# Reading an Antibody Interface on a GNAT-Family Acetyltransferase

The target is a GCN5-related N-acetyltransferase (GNAT) family protein from Sphingobium, and the sequence shown may be one domain of it. Enzymes of this family typically transfer an acetyl group from acetyl-CoA to a substrate.

Target sequence: MDELQNVRDNEGEGRYELEGEGGTAIATYDRRDGALVFTHTQVPKALEGQGIASRLIAGALADVREKGLKVVPLCGFVAGYLDRHPEDQDLLALDAPG

The binder is an antibody Fv, a heavy-chain variable domain paired with a light-chain one.

Starting binder sequence: VH: QVQLVQSGAEVKKPGASVKVSCKASGYTITNYSMSWVRQAPGQGLEWMGVIITDGSTTYAQKLQGRVTMTTDTSTSTAYMELRSLRSDDTAVYYCARSVARIFDVWGQGTTVTVSS VL: DIQMTQSPSSLSASVGDRVTITCRASEDISKQLSWYQQKPGKAPKLLIYAASSLLTGVPSRFSGSGSGTDFTLTISSLQPEDFATYYCQQARSPPTFGQGTKLEIK

Backbone model:
């Protein structure tokens, strides 16, 4: 819960960020009308194996819900996260525009 | 566009194995899970299992121990192997792209007939 | 496993009719329900996910509603191409499908 509050939307760079010791995990998105298209998730090597990517996506989806947006998962980690978390499946948009 | 193309029909004897392929095009295969669903003649749809984006699998309980699902990312192809075939395994086998257990794109189906 | 029961098992209707098909889950599945159309000899096609979300490209005469255990698929003005079998499917647990509803056009 507290770590989800540390996930921030860097709108200028089009990505969610979660800082940890040794680097920042990022989930990059393109904004579309009413949706975020997630294209890449990157975790610094120093942060691997700590569940950082899952916490990053959990925080990002919480923010997407708060903003009334949908998610298009073109990133395997985001898609896999949605498969494992039925409570977030209402955010899914199956068809990416264009 | 997004398309799933499956291997051709198979005729097998009881006790044999079958391996069905499902070639994906129009998207990156590791961005979505792949489920397999079968339909016995004149019957409804039965989910068999899924391979999710990290390579882990979940199989329907009745098939546990007899089924293996894999992906080959270099060829964008998913595979389903069913072993120790019985006559009641006769069905059309579908691969289906999935996320959140929603099946948005389906292969054309592969008929597997198991007869002595 | 969550059982999905569709009603009716079959029906006949005329072009232009409003058609409803129901699906009942054996336990609460929230809105985690999809509807599929299957024509003879073809793979199923997704119509609706999350109970009411229409997949892009599906005609707007199709709609879905419901939450919890009771769900409805509605075709507001039946067309000749809507002759098919329709399946509901729950997504909350290992997926299960309803037994199907065969829609015949008079």
């Amino acid at each position: 819960m507290d770590e989800l509050q540390n996930v921030r939307d860097n709108e200028g760079e089009g990505r969610y960020e979660l800082e940890g010791e040794g680097g920042t995990a990022i989930a990059t998105y393109d904004r579309r009308d009413g949706a975020l298209v997630f294209t890449h998730t990157q975790v610094p090597k120093a942060l691997e194996g700590q569940g950082i990517a899952s916490r990053l996506i959990a925080g990002a989806l919480a923010d997407v819900r708060e903003k009334g947006l949908k998610v298009v998962p073109l990133c395997g980690f985001v898609a896999g996260y949605l498969d494992r978390h039925p409570e977030d499946q209402d955010l899914l948009a199956l068809d990416a525009p264009g | 566009q997004v398309q799933l193309v499956q291997s051709g029909a198979e005729v097998k004897k009881p006790g044999a194995s079958v391996k069905v392929s499902c070639k994906a095009s129009g998207y990156t295969i590791t961005n979505y899970s792949m489920s397999w669903v079968r339909q016995a003649p004149g019957q409804g749809l039965e989910w068999m299992g899924v391979i999710i984006t990290d390579g882990s699998t979940t199989y329907a309980q009745k098939l546990q121990g007899r089924v293996t699902m894999t992906t080959d990312t270099s060829t964008s192809t998913a595979y389903m192997e069913l072993r120790s075939l019985r006559s009641d395994d006769t069905a059309v086998y579908y691969c289906a792209r999935s996320v959140a257990r929603i099946f948005d794109v389906w292969g054309q189906g592969t008929t597997v007939t198991v007869s002595s | 496993d969550i059982q999905m029961t569709q009603s009716p098992s079959s029906l006949s209707a005329s072009v232009g009719d409003r058609v409803t098909i129901t699906c009942r889950a054996s336990e609460d599945i929230s809105k985690q329900l999809s509807w599929y159309q299957q024509k003879p000899g073809k793979a199923p096609k997704l119509l609706i996910y999350a109970a009411s979300s229409l997949l892009t490209g599906v005609p707007s005469r199709f709609s879905g509603s419901g939450s919890g255990t009771d769900f409805t698929l509605t075709i507001s003005s039946l067309q000749p191409e809507d002759f098919a079998t329709y399946y509901c499917q729950q997504a909350r647990s290992p997926p299960t499908f309803g037994q199907g509803t065969k829609l015949e056009i008079k």

Binder residues carry the prefix H: or L: for their chain and are numbered sequentially along it; residues without a prefix belong to the target. All structures and binding outcomes here are computed predictions, and none has been tested in the laboratory.

The site combines a helical surface (G76, A79, G80, L82, D83, P86, Q89) with P73 on a strand and two loop segments, L74–C75 and L92–D95. Much of it is nonpolar, but D83 and D95 bring negative charge and Q89 a polar side chain. Exposed backbone offers further hydrogen-bonding groups.

In the starting model, H:N31 and H:T53 bond to backbone around L74, G76 and G80. H:S33 bonds to D83, and H:D54 forms a salt bridge with R84. In CDR-H3, H:V99 packs against L92 and H:A100 lies against Q89. The light chain reaches Q89 through L:Q32, L94 through L:Y49 and L:L55, and D95 through L:T56.

Each mutant below is made from the parent sequence, meaning the best design so far, and is compared with it.

## 1. H:D104R

H:D104 lies in CDR-H3, where it makes only slight contact with L94. The substitution exchanges a short, negative side chain for a long, positive one.

The modelled interface improves, and this mutant becomes the parent sequence. H:R104 packs against L94, its side chain hydrogen-bonds to the L94 backbone, and it forms a salt bridge with D95. Attraction between opposite charges is the likely reason. Elsewhere, H:Y32 gains a side-chain bond to the P73 backbone and packing on A79, while H:N31 gives up its contacts with L74 and H:T53 its bond to the G76 backbone.

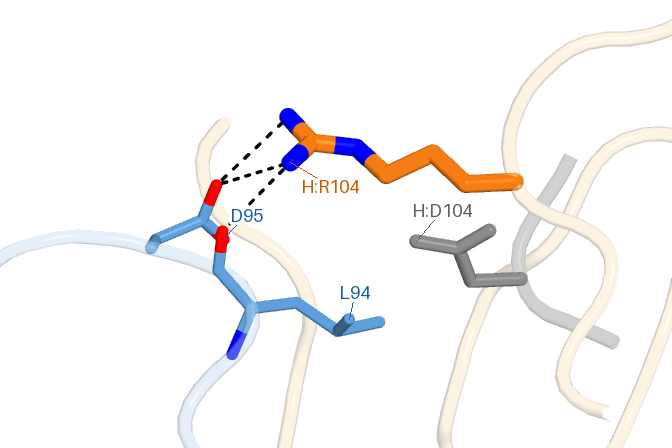
Close-up of H:D104R with target residues L94 and D95; the old side chain is gray, the new one orange and the target blue. Throughout, dashed lines are the polar contacts of just the one model drawn; only those that persist from model to model count as bonds in the text.

## 2. H:Y32R/H:V99K

H:Y32, in CDR-H1, packs on L74 and A79 and hydrogen-bonds through its side chain to the P73 backbone. H:V99, in CDR-H3, packs among A79, L82 and L92. The substitutions place a positive charge at each position.

The modelled interface deteriorates severely, and the parent sequence stands. Neither new side chain can be placed with confidence, so there are no new contacts to interpret. The likely difficulty is charge set against largely nonpolar neighbours, but the pair does not show which substitution does more harm.

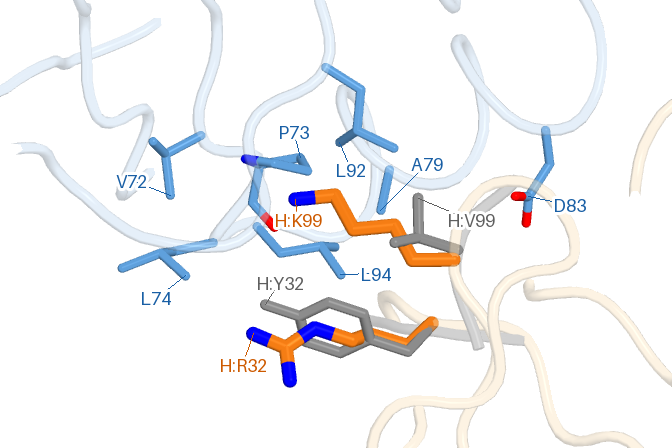
Close-up of H:Y32R and H:V99K, laid onto the parent's pose, with target residues V72, P73, L74, A79, D83, L92 and L94.

## 3. H:N31D

In the current parent, H:N31 of CDR-H1 packs on G76. Aspartate is nearly the same size as asparagine but carries a negative charge in place of a neutral amide.

The modelled interface is essentially unchanged, and the parent sequence is kept. H:D31 packs on G76 just as the asparagine did. The close match in size probably explains this, with the added charge finding no partner in the model.

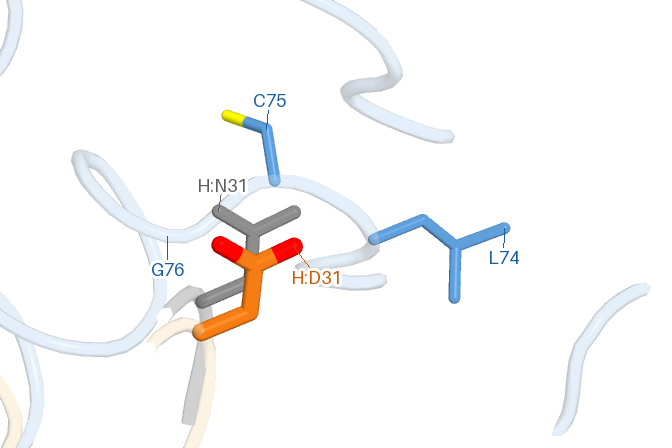
Close-up of H:N31D with target residues L74, C75 and G76.

## 4. H:R104G/L:Q32W

This mutant removes the arginine side chain at H:104, with its packing and backbone bond at L94 and its salt bridge to D95. In CDR-L1 it also replaces L:Q32, whose side chain hydrogen-bonds to Q89, with the much bulkier tryptophan.

The modelled interface deteriorates severely, and the parent sequence remains in place. The model gives no reliable position for either new residue. Glycine has no side chain with which to reach D95, which probably contributes. How much of the loss belongs to the tryptophan cannot be separated.

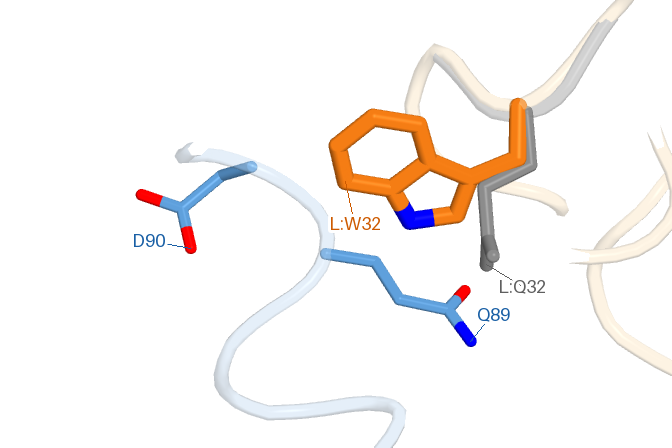
Close-up of L:Q32W, laid onto the parent's pose, with target residues Q89 and D90.

## 5. H:I102D

H:I102, in CDR-H3, lies at the edge of contact with L92 and L94. The substitution puts a smaller, negatively charged side chain in its place.

The modelled interface deteriorates severely, so the parent sequence is retained. No trustworthy placement emerges for H:D102. A charge beside two leucines is plausibly unfavourable, although the isoleucine's contacts are too slight to account for so large a fall by themselves.

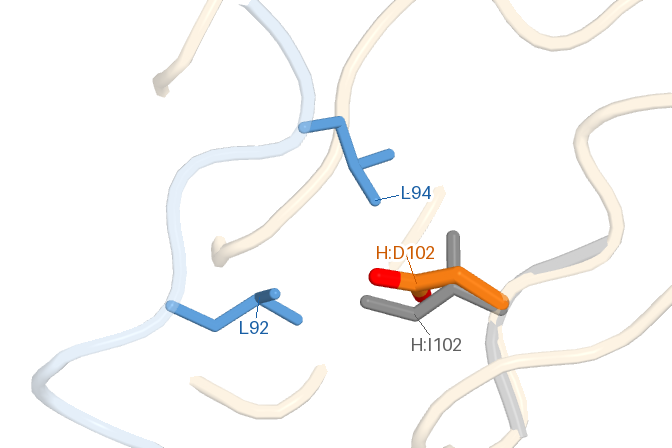
Close-up of H:I102D, laid onto the parent's pose, with target residues L92 and L94.

## 6. L:Y49I

L:Y49 is a framework residue beside CDR-L2. It packs on A93 and L94, and its side chain hydrogen-bonds to the L94 backbone. Isoleucine is nonpolar too, but has neither the aromatic ring nor the hydroxyl.

The modelled interface deteriorates severely, and the parent sequence is unchanged. The isoleucine's position is not predicted with confidence. Since this is a single substitution, the predicted loss belongs to it. The likely reason is that isoleucine cannot replace the tyrosine's hydrogen bond.

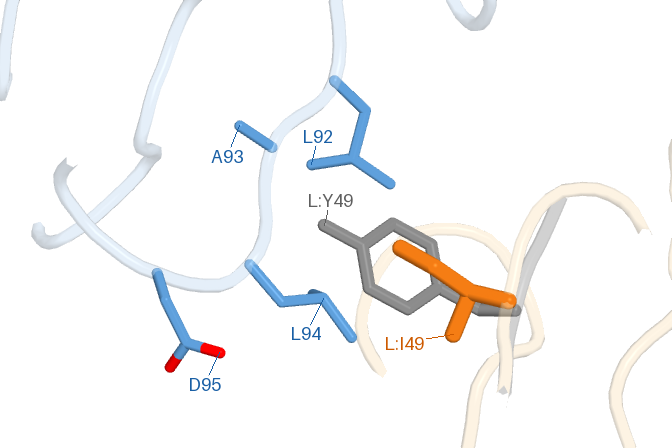
Close-up of L:Y49I, laid onto the parent's pose, with target residues L92, A93, L94 and D95.

## 7. H:R101H/L:T56Y

H:R101, in CDR-H3, hydrogen-bonds through its side chain to the D83 backbone. L:T56, in CDR-L2, packs on D95 and bonds to it through both backbone and side chain. The substitutions bring in histidine and tyrosine respectively.

The modelled interface holds about level, and the parent sequence carries on. H:H101 has no stable contact with the target. L:Y56 keeps its packing and backbone bond at D95 but not the side-chain bond. Those surviving contacts may cushion the losses, though the pair could also hide small opposing effects.

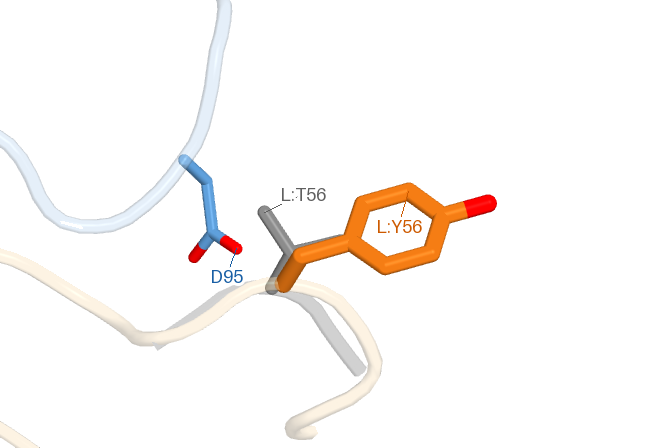
Close-up of L:T56Y with target residue D95.

## 8. H:D54W/H:I102V

H:D54, in CDR-H2, has no stable target contact in the current parent, its starting salt bridge with R84 being absent. H:I102 still only brushes L92 and L94. One substitution introduces a large aromatic residue; the other trims a nonpolar side chain slightly.

The modelled interface shows no clear change, and the parent sequence is kept. H:W54 finds no stable contact, while H:V102 packs on Q89. H:A100 gains packing on L82 and a backbone bond to Q89, and H:R101 packs on P86. Against this, H:R104 loses its salt bridge with D95 and its bond to the L94 backbone, and L:Q32 loses its bond to Q89. These gains and losses may roughly cancel.

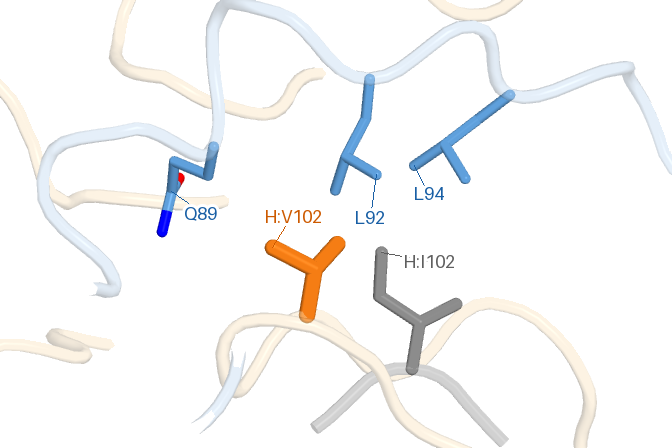
Close-up of H:I102V with target residues Q89, L92 and L94.

## 9. H:N31F/H:R104E

H:N31 packs on G76, and H:R104 holds L94 and D95. The mutant places a large aromatic residue at the first position and reverses the charge at the second.

The modelled interface deteriorates severely, and the parent sequence stays. Neither replacement settles into a dependable pose. Glutamate would bring negative charge towards the negative D95, a likely source of trouble, but the phenylalanine's share is unknown.

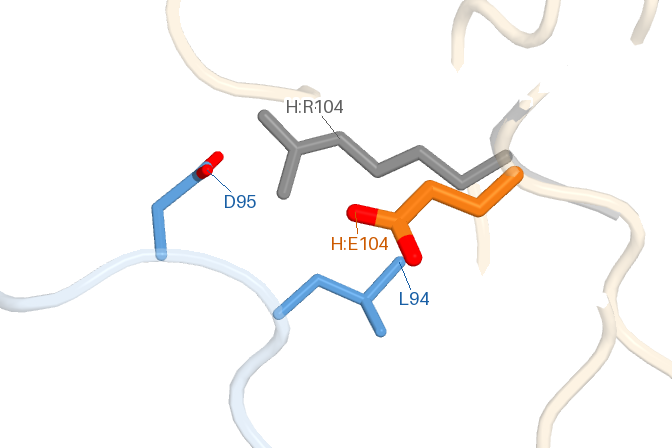
Close-up of H:R104E, laid onto the parent's pose, with target residues L94 and D95.

## 10. H:Y32I/H:D54E

H:Y32 packs on L74 and A79 and bonds to the P73 backbone; H:D54 has no stable contact. Isoleucine keeps position 32 nonpolar but removes its ring and hydroxyl, while glutamate lengthens the acidic side chain at 54.

The modelled interface deteriorates severely, leaving the parent sequence as it was. Neither new side chain is confidently placed. Loss of the tyrosine's hydrogen bond is a plausible cause, since H:D54 had little to lose, but the pair does not prove it.

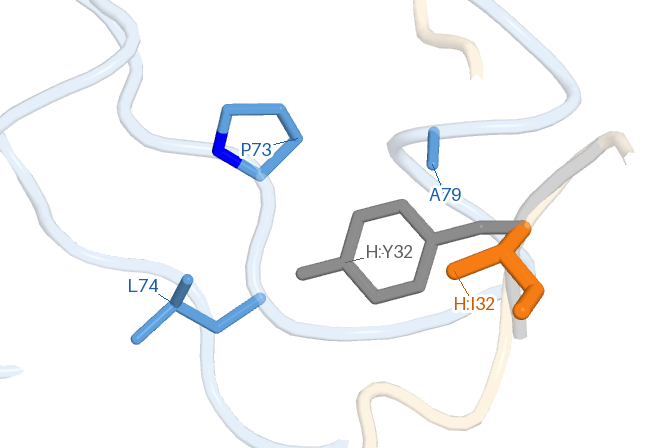
Close-up of H:Y32I, laid onto the parent's pose, with target residues P73, L74 and A79.

## 11. H:Y32W/H:T53N

Here H:Y32 is exchanged for another aromatic residue, one without a hydroxyl. H:T53, in CDR-H2, lies only loosely against G76, G80 and R84, and asparagine gives it a polar amide.

The modelled interface deteriorates, plainly rather than drastically, and the parent sequence is retained. H:W32 packs on P73, L74 and A79 but lacks the bond to the P73 backbone. H:N53 gains a side-chain bond to the G76 backbone, while H:N31 loses its packing there. The missing bond at P73 may outweigh the new one at G76, though the two substitutions are not separated.

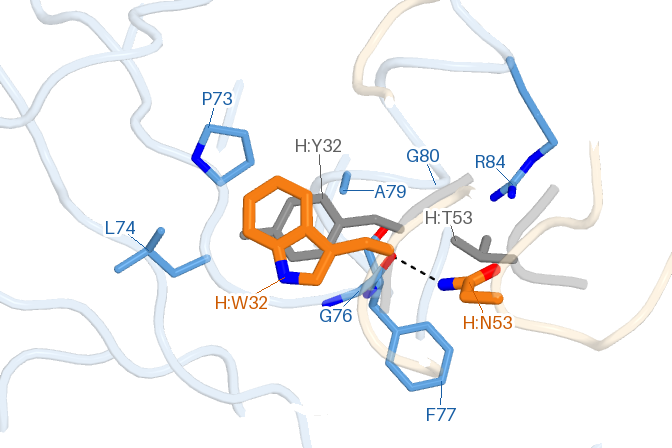
Close-up of H:Y32W and H:T53N with target residues P73, L74, G76, F77, A79, G80 and R84.

## 12. H:I52P

H:I52 belongs to CDR-H2 but has no stable contact with the target. Proline replaces a flexible nonpolar side chain with a ring that restrains the backbone.

The modelled interface deteriorates severely, and the parent sequence holds its place. The proline is not confidently positioned, and the parent's contacts do not explain the result. An indirect effect is likely, with proline's rigidity disturbing the shape of the loop.

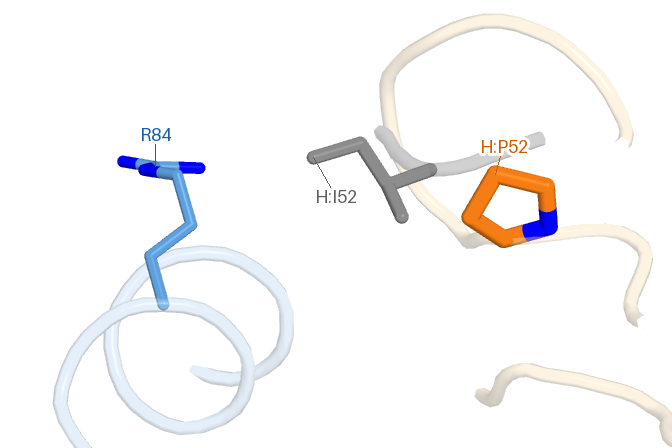
Close-up of H:I52P with target residue R84.

## 13. H:N31H/H:S33M

Both positions are in CDR-H1. H:N31 packs on G76, and the side chain of H:S33 hydrogen-bonds to D83. Histidine adds a ring at 31; methionine puts a longer, nonpolar side chain at 33.

The modelled interface deteriorates severely, and the parent sequence is not replaced. Neither residue has a credible pose. Methionine cannot supply the serine's hydrogen bond to D83, a likely contributor, but the histidine's effect remains unresolved.

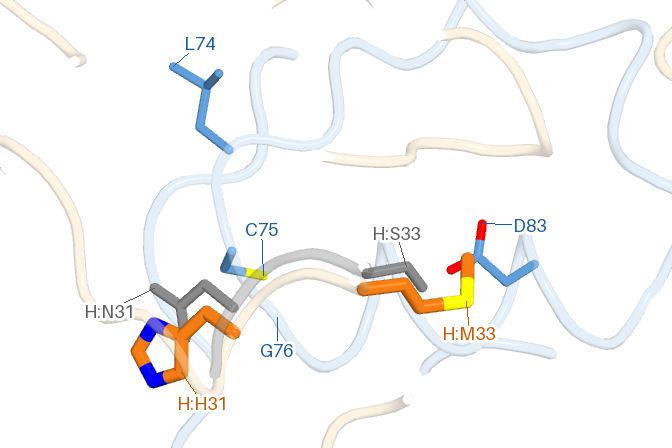
Close-up of H:N31H and H:S33M, laid onto the parent's pose, with target residues L74, C75, G76 and D83.

## 14. H:I52G/L:Q32H

H:I52 still has no stable target contact, and glycine removes its side chain altogether. L:Q32 bonds to Q89, and histidine offers a ring that is also polar.

The modelled interface improves, and this mutant becomes the new parent sequence. L:H32 keeps the side-chain bond to Q89 and adds packing on it; H:G52 touches nothing. H:N31 gains side-chain bonds to the backbone of L74 and G76, and H:Y32 packs on P73, while L:Y49 loses its packing on A93. Histidine's mix of ring and polarity probably suits Q89, but the gain cannot be divided between the substitutions.

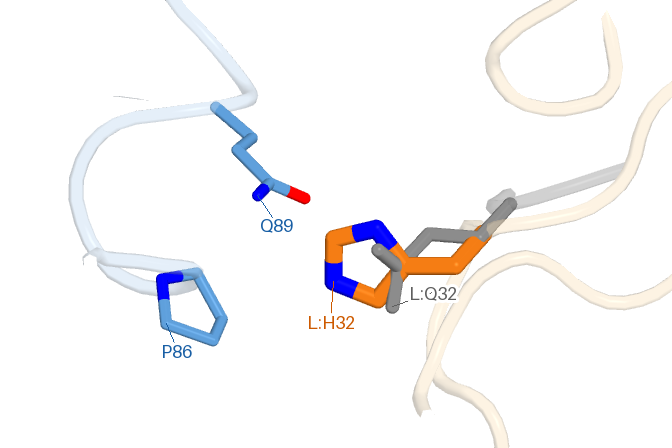
Close-up of L:Q32H with target residues P86 and Q89.

## 15. H:R101K/L:H32I

H:R101 bonds through its side chain to the D83 backbone, and L:H32 both bonds to and packs on Q89. Lysine preserves the positive charge at 101; isoleucine makes position 32 nonpolar.

The modelled interface deteriorates, and the parent sequence is kept. H:K101 only grazes D83, and L:I32 packs on P86 and E87 instead of Q89. Isoleucine's inability to hydrogen-bond with Q89 is a likely factor, though the weakened contact at D83 may also count.

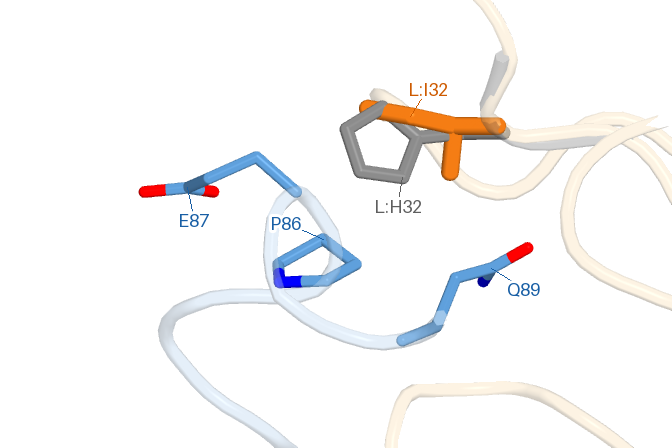
Close-up of L:H32I, with the old binder laid onto the new pose, and target residues P86, E87 and Q89.

## 16. H:S33L

H:S33 hydrogen-bonds to D83. Leucine is larger and wholly nonpolar, and here it is the only substitution.

The modelled interface deteriorates severely, and the parent sequence remains the one from the H:I52G/L:Q32H mutant. No confident position is found for H:L33. Its side chain cannot hydrogen-bond with D83, which probably explains much of the loss; its extra bulk may add to it.

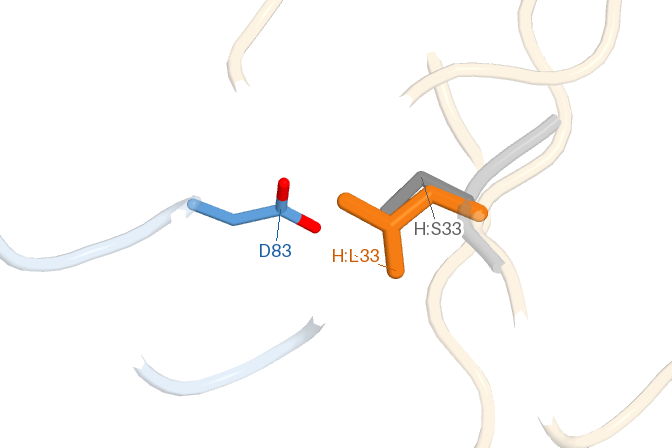
Close-up of H:S33L, laid onto the parent's pose, with target residue D83.

## The final design

The best design overall is the H:I52G/L:Q32H mutant, which also carries H:D104R. Its modelled interface is far better than that of the starting sequence, though the predicted pose is only moderately confident.

Final binder sequence: VH: QVQLVQSGAEVKKPGASVKVSCKASGYTITNYSMSWVRQAPGQGLEWMGVIGTDGSTTYAQKLQGRVTMTTDTSTSTAYMELRSLRSDDTAVYYCARSVARIFRVWGQGTTVTVSS VL: DIQMTQSPSSLSASVGDRVTITCRASEDISKHLSWYQQKPGKAPKLLIYAASSLLTGVPSRFSGSGSGTDFTLTISSLQPEDFATYYCQQARSPPTFGQGTKLEIK

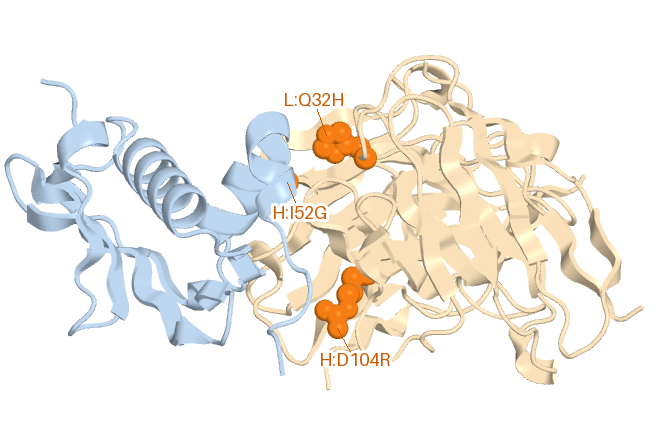
The whole final complex, with the target pale blue, the binder pale orange and the side chains that differ from the start shown as orange spheres.

## What this target wants from a binder

The predictions favor a positive side chain at H:104, facing D95 and L94. Arginine improves on aspartate there as a single substitution; glycine and glutamate appear only in failing pairs.

At H:33 they favor a small, polar residue that can bond to D83. Leucine alone is severely unfavourable, and methionine fails in company. At L:49 they favor tyrosine, whose ring and hydroxyl serve L94, over isoleucine.

Tyrosine also looks best at H:32, against P73 and L74, although each alternative was tried alongside another substitution. At L:32, a polar side chain that can bond to Q89 seems preferable, with histidine promising but never isolated.

Near L92, H:102 should stay nonpolar: aspartate is severely unfavourable, while valine is tolerated in a pair. Lysine at H:99 is also doubtful, though untested alone. Proline is best avoided at H:52, where glycine is accepted in a favourable pair.

Other positions seem more forgiving. H:31 accepts aspartate, and L:56 and H:101 accept tyrosine and histidine when changed together. Overall, the predictions favor matching D95 with positive charge, D83 and Q89 with hydrogen-bonding side chains, and the leucine-rich surface with uncharged ones.